Reading a Nanobody Interface One Edit at a Time

A binding site that mixes charged and greasy groups sets a binder two problems at once. Each charge needs a partner of opposite sign or a hydrogen bond, while each apolar patch needs a side chain that covers it without burying unsatisfied polar groups. The YjzC family protein from Planctomycetia posed both problems: its site set arginines and acidic residues beside isoleucine, tyrosine and prolines. The binder was a nanobody, a single antibody domain that reaches its target mainly through three loops, CDR1, CDR2 and CDR3. Every structure and every binding effect described here was computed; none was measured in a laboratory.

Target, YjzC family protein: MSTSTQVRIHTGQPCPASGIYRFDGYLDGTIYPSPLPGEREVALSRPNIAPPIRSANKGCFWLLVRPS

Starting nanobody: QVQLQESGGGLVQAGGSLRLSCAASGRTEDLFLMGWFRQAPGKEREFVTAILWSSGRTNYADSVKGRFTISRDNAKNTAYLQMNSLKPEDTAVYYCAGEGGFSRPDGDNMDYWGQGTQVTVSS

The two are predicted to dock like this:
């Protein structure tokens, strides 16, 4: 039985929980080339819209790593 | 500063398998991504595969999808490349590479490189 549920959202989605989110791959299925260091985590407050990776001009997935 | 050391290369017959290891040492808490590149004689170095260190998300070059699998063991700071169904075209020096700290997005560059390990696939 699975007991683990991580919050994972994508660019353009309202965040369902406030906290620090970490880059978890681009929407196109790639992970390389990497975002700039300052783009690898983002602080979001519910229900702020998850941003893209601006240096790559691409949307991405975001994984909640530190709920607030 | 992260140092990378590859191992596991060698000679194998076509259709065979090899497993490469890449051990990271130094300031490994900053690792963001690790991966493998390869360079055949007379050719440019090419991307093979990468893994996001924290989540395990992976990315593969089309030429190796379904045959190669990258994995990591965060406790040992080690990435592995399982290479199955090897072909003579896979013959190359395989380089472990990593990004950490303050790296720039760049299709061709990684922050850290190993010295390489030779893989030779005979027909």
């Amino acid at each position: 039985m699975s007991t683990s549920t991580q919050v994972r959202i994508h660019t353009g989605q309202p965040c369902p929980a406030s906290g620090i989110y970490r880059f978890d791959g681009y929407l196109d299925g790639t992970i390389y080339p990497s975002p700039l260091p300052g783009e690898r985590e983002v602080a979001l407050s519910r229900p702020n819209i998850a941003p893209p990776i601006r240096s790559a001009n691409k949307g991405c997935f975001w994984l909640l790593v530190r709920p607030s | 500063q992260v140092q990378l050391q590859e191992s596991g290369g060698g000679l194998v017959q076509a259709g065979g398998s090899l497993r490469l290891s890449c051990a990271a040492s130094g300031r490994t808490e900053d690792l963001f991504l690790m991966g493998w590149f390869r360079q055949a004689p007379g050719k440019e170095r090419e991307f093979v595969t990468a893994i996001l260190w924290s989540s395990g998300r992976t990315n593969y070059a089309d030429s190796v999808k379904g045959r190669f699998t990258i994995s990591r063991d965060n406790a040992k700071n080690t990435a592995y490349l399982q290479m199955n169904s090897l072909k003579p075209e896979d013959t190359a020096v395989y380089y472990c590479a990593g990004e950490g700290g303050f790296s720039r997005p760049d299709g061709d560059n990684m922050d850290y490189w190993g010295q390489g390990t030779q893989v030779t696939v005979s027909s």

Both chains are numbered sequentially from their first residue. In the starting model, the binder's F32 and L33, in CDR1, covered apolar ground: F32 lay against the target's F23, S34, P35 and R40, and L33 against I31. In CDR2, L52 rested on F23, D24 and I31, N59 lay against T30 and I31, S55 hydrogen-bonded to D24, and R57 formed a salt bridge with D24 while sitting near the like charge of R8. In CDR3, E99 hydrogen-bonded to S34 and S103 to R40. The framework residues F37 and F47 both packed against Y32.

The first candidate carried R57H/G107F. R57 held the salt bridge to the target's D24, while G107, in CDR3, had no steady contact. Following R57H/G107F, the complex with the target was predicted to be much less stable, and the starting design remained the current lead. The variant's pose was too uncertain to show new contacts. Histidine is mostly uncharged at neutral pH, so a weaker pairing with D24 may have contributed, but the two edits could not be separated.

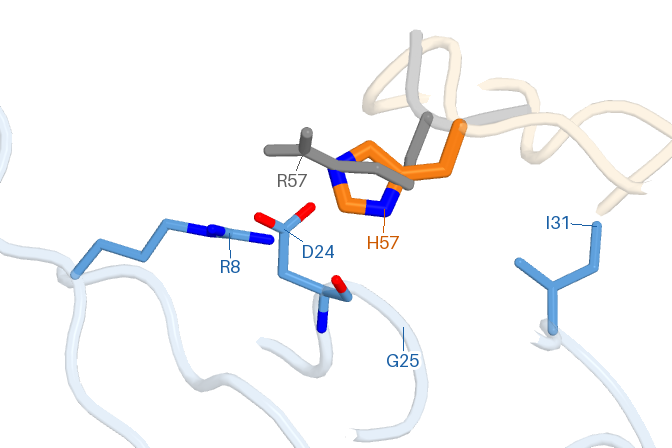
R57H beside the target's R8, D24, G25 and I31, with the old side chain in gray, the new one in orange and the target's residues in blue. The close-ups each come from a single predicted structure, whose polar contacts are dashed; the text follows the consensus of the predictions, so the two can differ.

The next candidate, R57Q/D106G, changed the same arginine along with D106, a CDR3 residue without a steady target contact. For the R57Q/D106G variant, we'd expect binding to be weaker than the current lead's, so the lead stayed in place. Again the pose could not be trusted for detail. Glutamine is polar but carries no charge, so it could not have replaced the salt bridge to D24; how much D106G mattered was unknown.

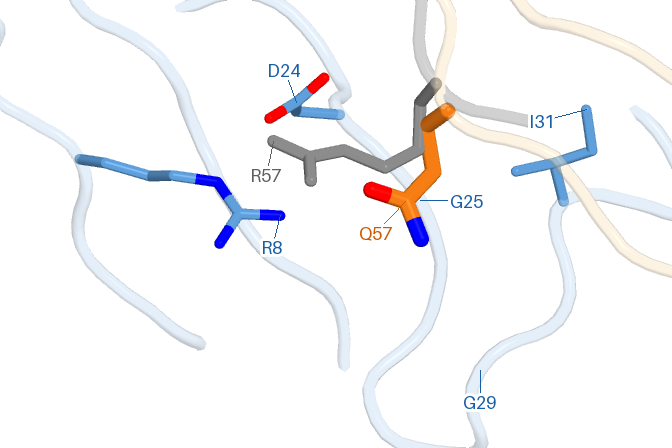
R57Q beside the target's R8, D24, G25, G29 and I31.

R57I tested the position alone, replacing the arginine that paired with D24 by an apolar, branched side chain. Summary for R57I: a large predicted setback, and the lead was unchanged. No reliable contacts could be read for I57. The likely reason was charge, since isoleucine can neither pair with D24 nor hydrogen-bond to it through its side chain.

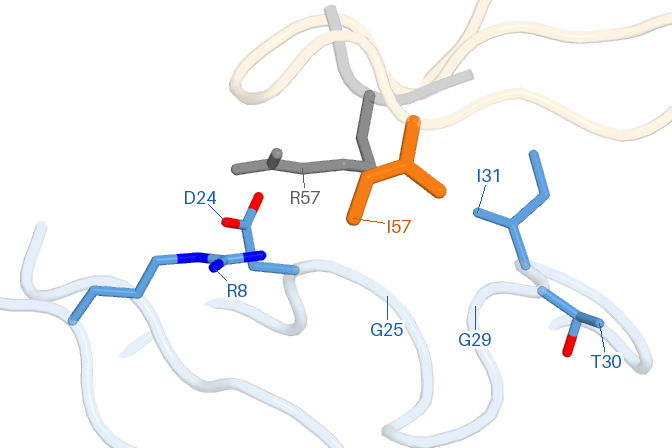
R57I beside the target's R8, D24, G25, G29, T30 and I31.

Attention then moved to CDR3 with G101L. G101 had only grazed the target's P37 and R40. Upon G101L, the complex with the target was predicted to form more readily, and this design became the current lead. L101 now lay against R22 and R40, although F32 gave up its contact with S34. Leucine probably helped by covering the carbon-rich parts of those arginine side chains, which glycine, having no side chain, could not do.

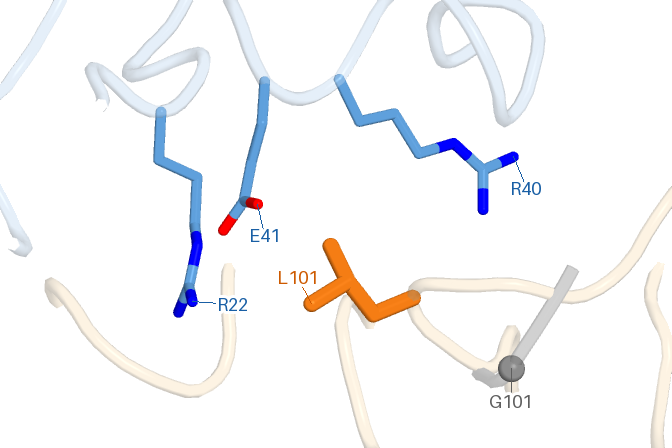
G101L beside the target's R22, R40 and E41, with the old binder laid onto the new pose.

L101G/F102S/R104L changed three CDR3 residues of that lead. L101 packed against R22 and R40, F102 made slight contact with P37, and R104 rested on P37. With L101G/F102S/R104L, the binder was predicted to hold the target much less firmly, and the lead with L101 was kept. G101 again only grazed P37 and R40, S102 still touched P37 lightly, and L104 had no steady contact. N59 also lost a side-chain hydrogen bond to the backbone of Y32, while E99 gained packing on S34. Undoing G101L probably accounted for part of the loss, but the shares of the other two edits remained unknown.

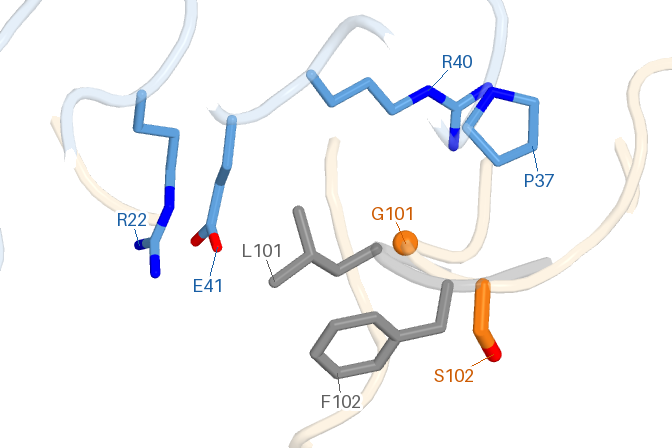
L101G and F102S beside the target's R22, P37, R40 and E41.

In S55P/L101M, one edit removed the serine that hydrogen-bonded to D24 and the other changed the leucine packed on R22 and R40. Following S55P/L101M, the complex with the target was predicted to be less stable, and the lead did not change. P55 packed on D24 and L63, and the backbone of M101 hydrogen-bonded to R40. Against this, F37 lost its packing on Y32, A50 its packing on I31, and N59 its hydrogen bond to the backbone of Y32. Proline's side chain cannot hydrogen-bond, so the lost link to D24 was a plausible cause, though not an isolated one.

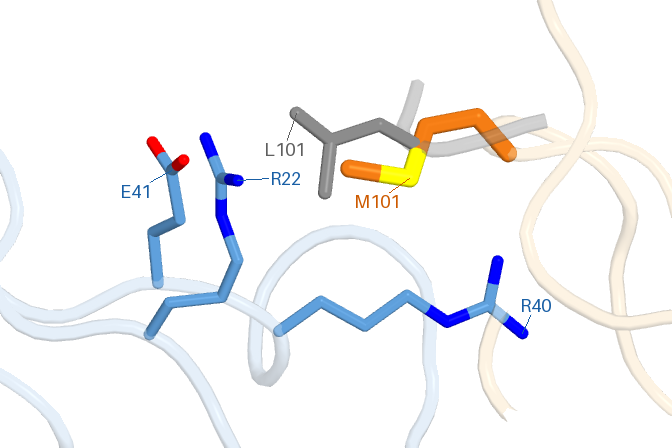
L101M beside the target's R22, R40 and E41.

N59L replaced a CDR2 asparagine that packed on T30 and I31 and whose side chain hydrogen-bonded to the backbone of I31 and Y32. For the N59L variant, we'd expect binding to be much weaker than the current lead's, so N59 was retained. The pose was too uncertain to describe L59's surroundings. Leucine is similar in size but cannot make those hydrogen bonds, which offered a simple explanation.

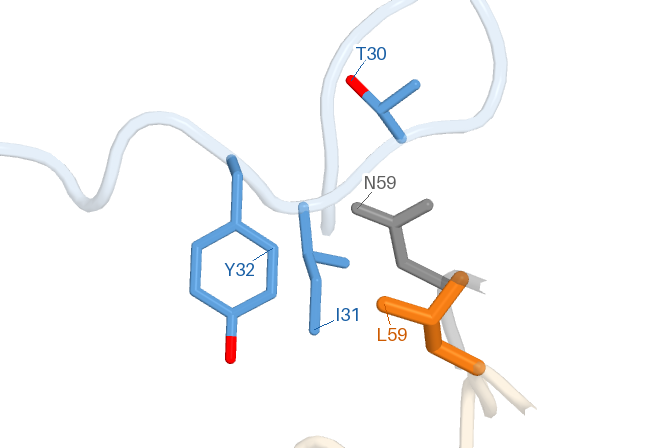
N59L beside the target's T30, I31 and Y32.

I51F/R57I paired an edit at I51, which made slight contact with I31, with a return to the salt-bridging arginine. Summary for I51F/R57I: a large predicted setback, and the lead held. F51 still made only slight contact with I31. I57 lay against D24, but the salt bridge was gone, as was L101's packing on R22. The missing charge pairing was again the likeliest reason, in keeping with R57I alone, though I51F may have added to the loss.

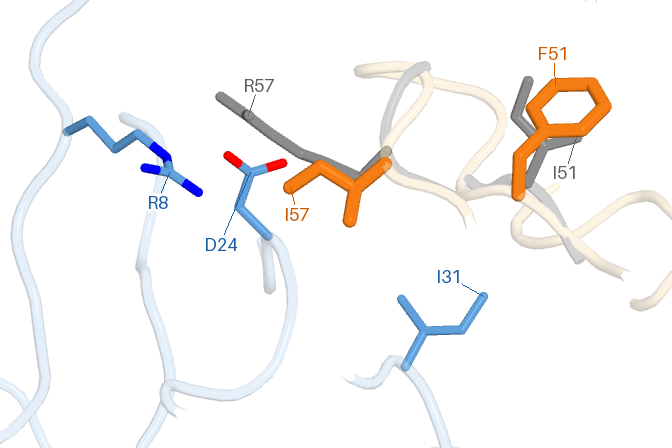
R57I and I51F beside the target's R8, D24 and I31.

F102N changed a CDR3 phenylalanine that only brushed P37. Upon F102N, the complex with the target was predicted to form less readily, and F102 stayed in the lead. N102 made similarly slight contact with P37 and R40. The contacts did not explain the result.

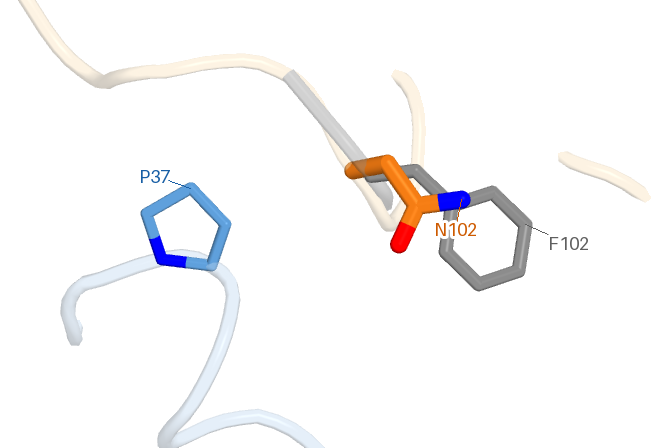
F102N beside the target's P37.

F32Y added a single hydroxyl group to the CDR1 phenylalanine that packed on F23, P35 and R40. With F32Y, the binder was predicted to hold the target much less firmly, so the lead kept F32. No dependable pose showed where the tyrosine went. The added polar group may have been poorly suited to a place that phenylalanine filled with apolar surface.

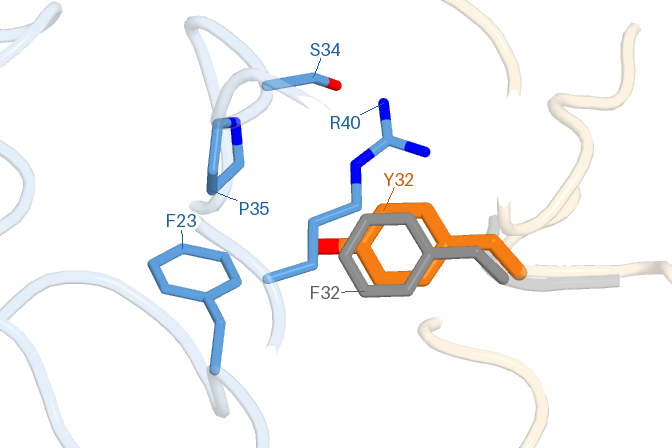
F32Y beside the target's F23, S34, P35 and R40.

S54L/N109D combined a CDR2 serine that barely reached R22 with a CDR3 asparagine that had no steady contact. Following S54L/N109D, the complex with the target was predicted to be much more stable, and both edits entered the current lead. L54 packed on R22 and L63, whereas D109 still had no steady contact. The larger apolar side chain at position 54 was the likelier contributor, though this candidate alone could not prove it.

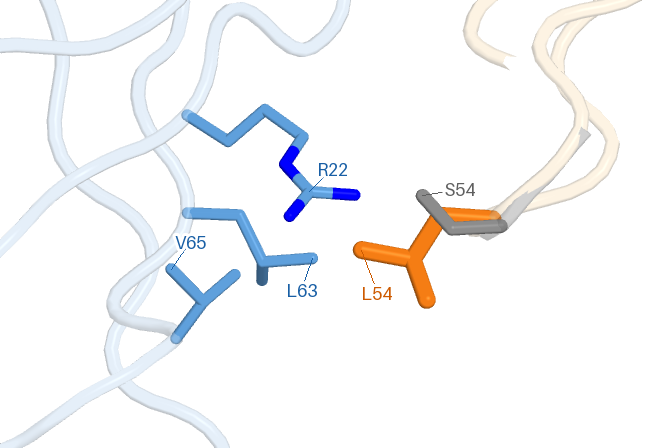
S54L beside the target's R22, L63 and V65.

N59L/L101D/R104S was built on that lead. N59 still hydrogen-bonded to the backbone of I31 and Y32, L101 now packed on R22 and E41, and R104 touched P37 lightly. For the N59L/L101D/R104S variant, we'd expect binding to be much weaker than the current lead's, and none of the edits was kept. The new contacts could not be read with confidence. Losing N59's hydrogen bonds probably mattered, as N59L alone had also done badly; the other two effects were not isolated.

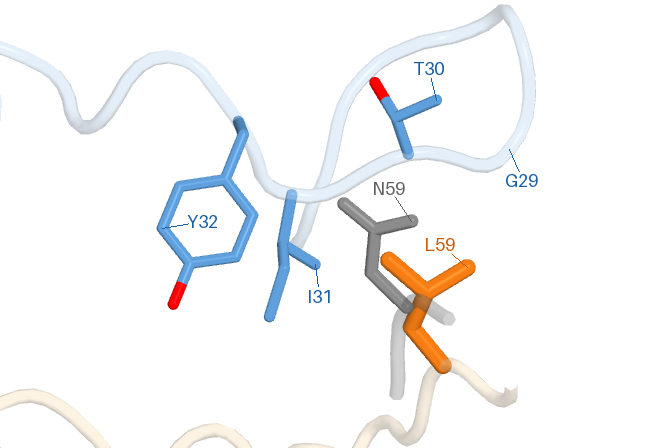
N59L beside the target's G29, T30, I31 and Y32.

L33T replaced the CDR1 leucine that packed on I31. Summary for L33T: a predicted setback, leaving the lead as it was. T33 had no steady target contact, and the packing of F37 on Y32 and of A50 on I31 disappeared too. Threonine is smaller and more polar, so it was probably a poorer cover for the apolar I31.

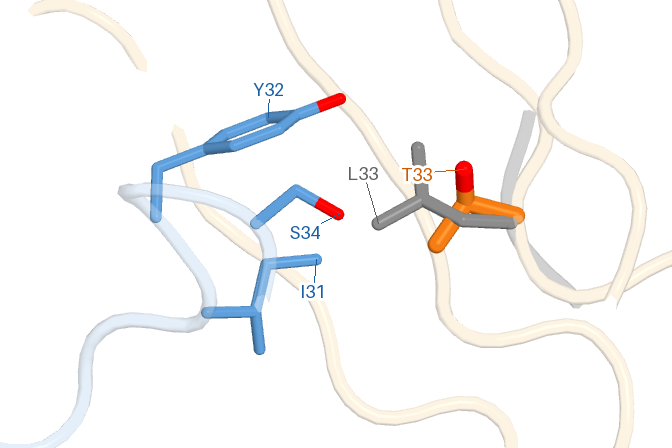
L33T beside the target's I31, Y32 and S34.

E29D/L31I/G100R made two conservative changes in CDR1, at residues without steady contacts, and put an arginine at G100, whose backbone hydrogen-bonded to R40. Upon E29D/L31I/G100R, the complex with the target was predicted to form more readily, and all three edits joined the current lead. D29 and I31 of the binder still had no steady contact, and R100 kept the backbone hydrogen bond. The one gain was M110 packing on the target's P37. That contact may have helped, but the credit could not be divided among the edits.

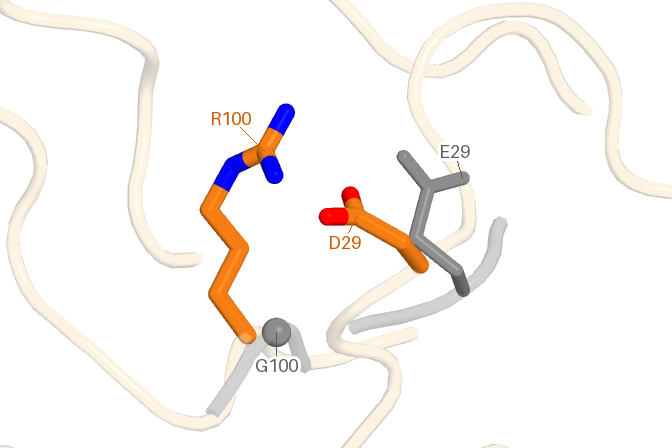
G100R and E29D, with no target residue close enough to be drawn.

F32I/L52N/E99D touched three established contacts: F32 on F23, P35 and R40; L52 on F23, D24 and I31; and E99, which hydrogen-bonded to S34 and formed a salt bridge with R40. With F32I/L52N/E99D, the binder was predicted to hold the target much less firmly, and the lead was unaltered. The pose was too doubtful to assign new contacts. Loss of aromatic surface at 32 and apolar surface at 52 may both have hurt, while aspartate kept the charge of E99 on a shorter side chain.

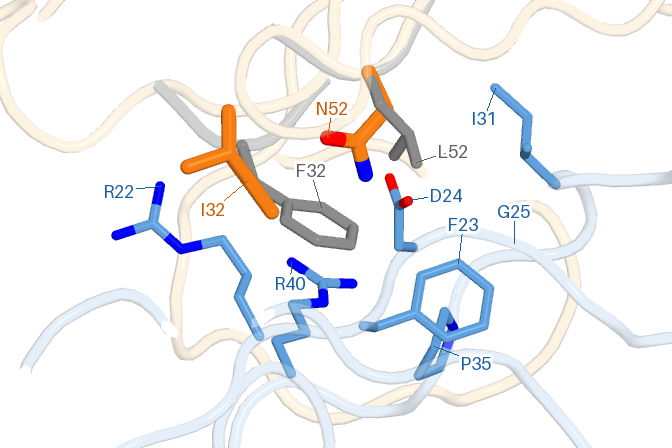
F32I and L52N beside the target's R22, F23, D24, G25, I31, P35 and R40, with the variant laid onto the earlier design's pose.

L54S restored serine at a position where leucine packed on R22. Following L54S, the complex with the target was predicted to be less stable, so L54 remained. S54 barely reached R22. This isolated the value of leucine here, probably because it offered more apolar surface than serine.

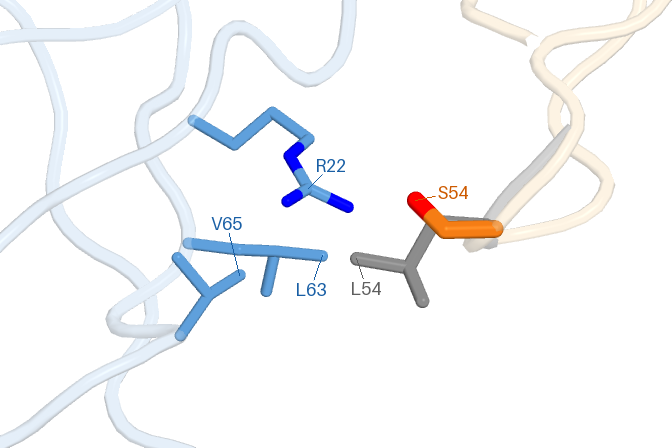
L54S beside the target's R22, L63 and V65.

L101Q exchanged the leucine on R22 and E41 for a polar, uncharged side chain. For the L101Q variant, we'd expect binding to be weaker than the current lead's, and L101 was kept. Q101 still packed on R22 but no longer on E41. Glutamine's polar end was probably a poorer packing surface than leucine's wholly apolar side chain.

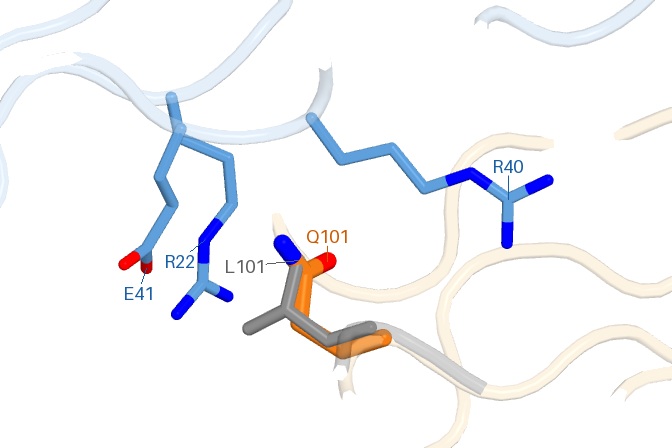
L101Q beside the target's R22, R40 and E41.

R100P/S103Y/M110F altered three CDR3 residues: R100, with its backbone hydrogen bond to R40; S103, which grazed P37; and M110, which packed on P37. Summary for R100P/S103Y/M110F: a predicted setback, and the lead stood. P100 kept the backbone hydrogen bond and Y103 packed on P37, but F110 had no steady contact and L33 lost its packing on I31. Those two losses may have outweighed the new tyrosine contact.

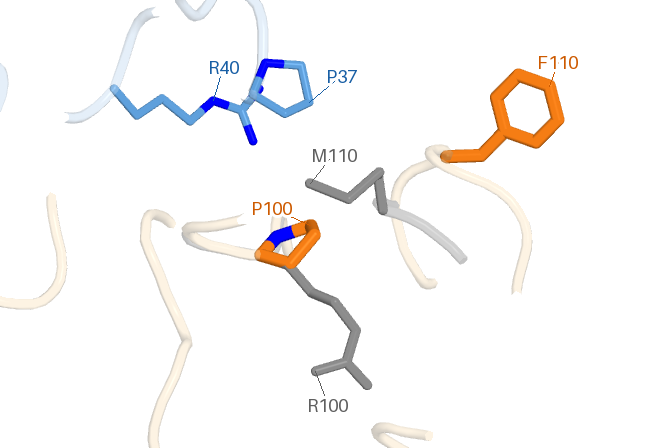
R100P and M110F beside the target's P37 and R40.

The best design overall was therefore the lead carrying E29D, L31I, S54L, G100R, G101L and N109D, with predicted binding far stronger than the starting nanobody's.

Final nanobody: QVQLQESGGGLVQAGGSLRLSCAASGRTDDIFLMGWFRQAPGKEREFVTAILWLSGRTNYADSVKGRFTISRDNAKNTAYLQMNSLKPEDTAVYYCAGERLFSRPDGDDMDYWGQGTQVTVSS

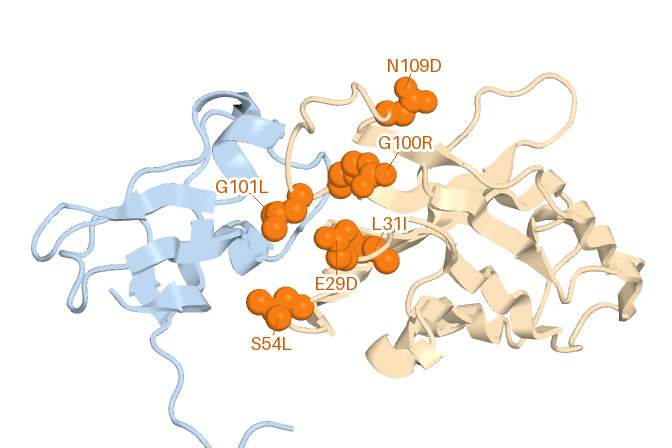
The whole final complex, with the target in pale blue, the binder in pale orange, and the side chains that differ from the start as orange spheres.

Taken together, the predictions favored a binder that answered this target's charges precisely and covered its apolar patches with apolar side chains. At position 57, arginine was the side chain to keep for D24, despite the nearby R8; histidine, glutamine and isoleucine all did worse, and isoleucine did so alone. At 59, asparagine was favored for its hydrogen bonds to the backbone of I31 and Y32, which leucine could not make. At 32, phenylalanine suited F23, P35 and R40, and even tyrosine's one extra hydroxyl was costly. At 33, leucine suited I31 better than threonine did.

Leucine was also favored at 54 and 101, where it packed against R22; serine at 54 and glutamine at 101 each did worse alone. The evidence was thinner elsewhere. Keeping S55 for D24, L52 for F23 and I31, E99 for S34 and R40, and M110 for P37 was sensible, but those positions were changed only in combination. F102 was best left alone for reasons the contacts did not reveal, and the benefit of E29D, L31I and G100R was credited only to the group. Above all, the predictions advised against removing the charge that met D24, giving up N59's hydrogen bonds, or putting polar groups where F32 and L33 packed.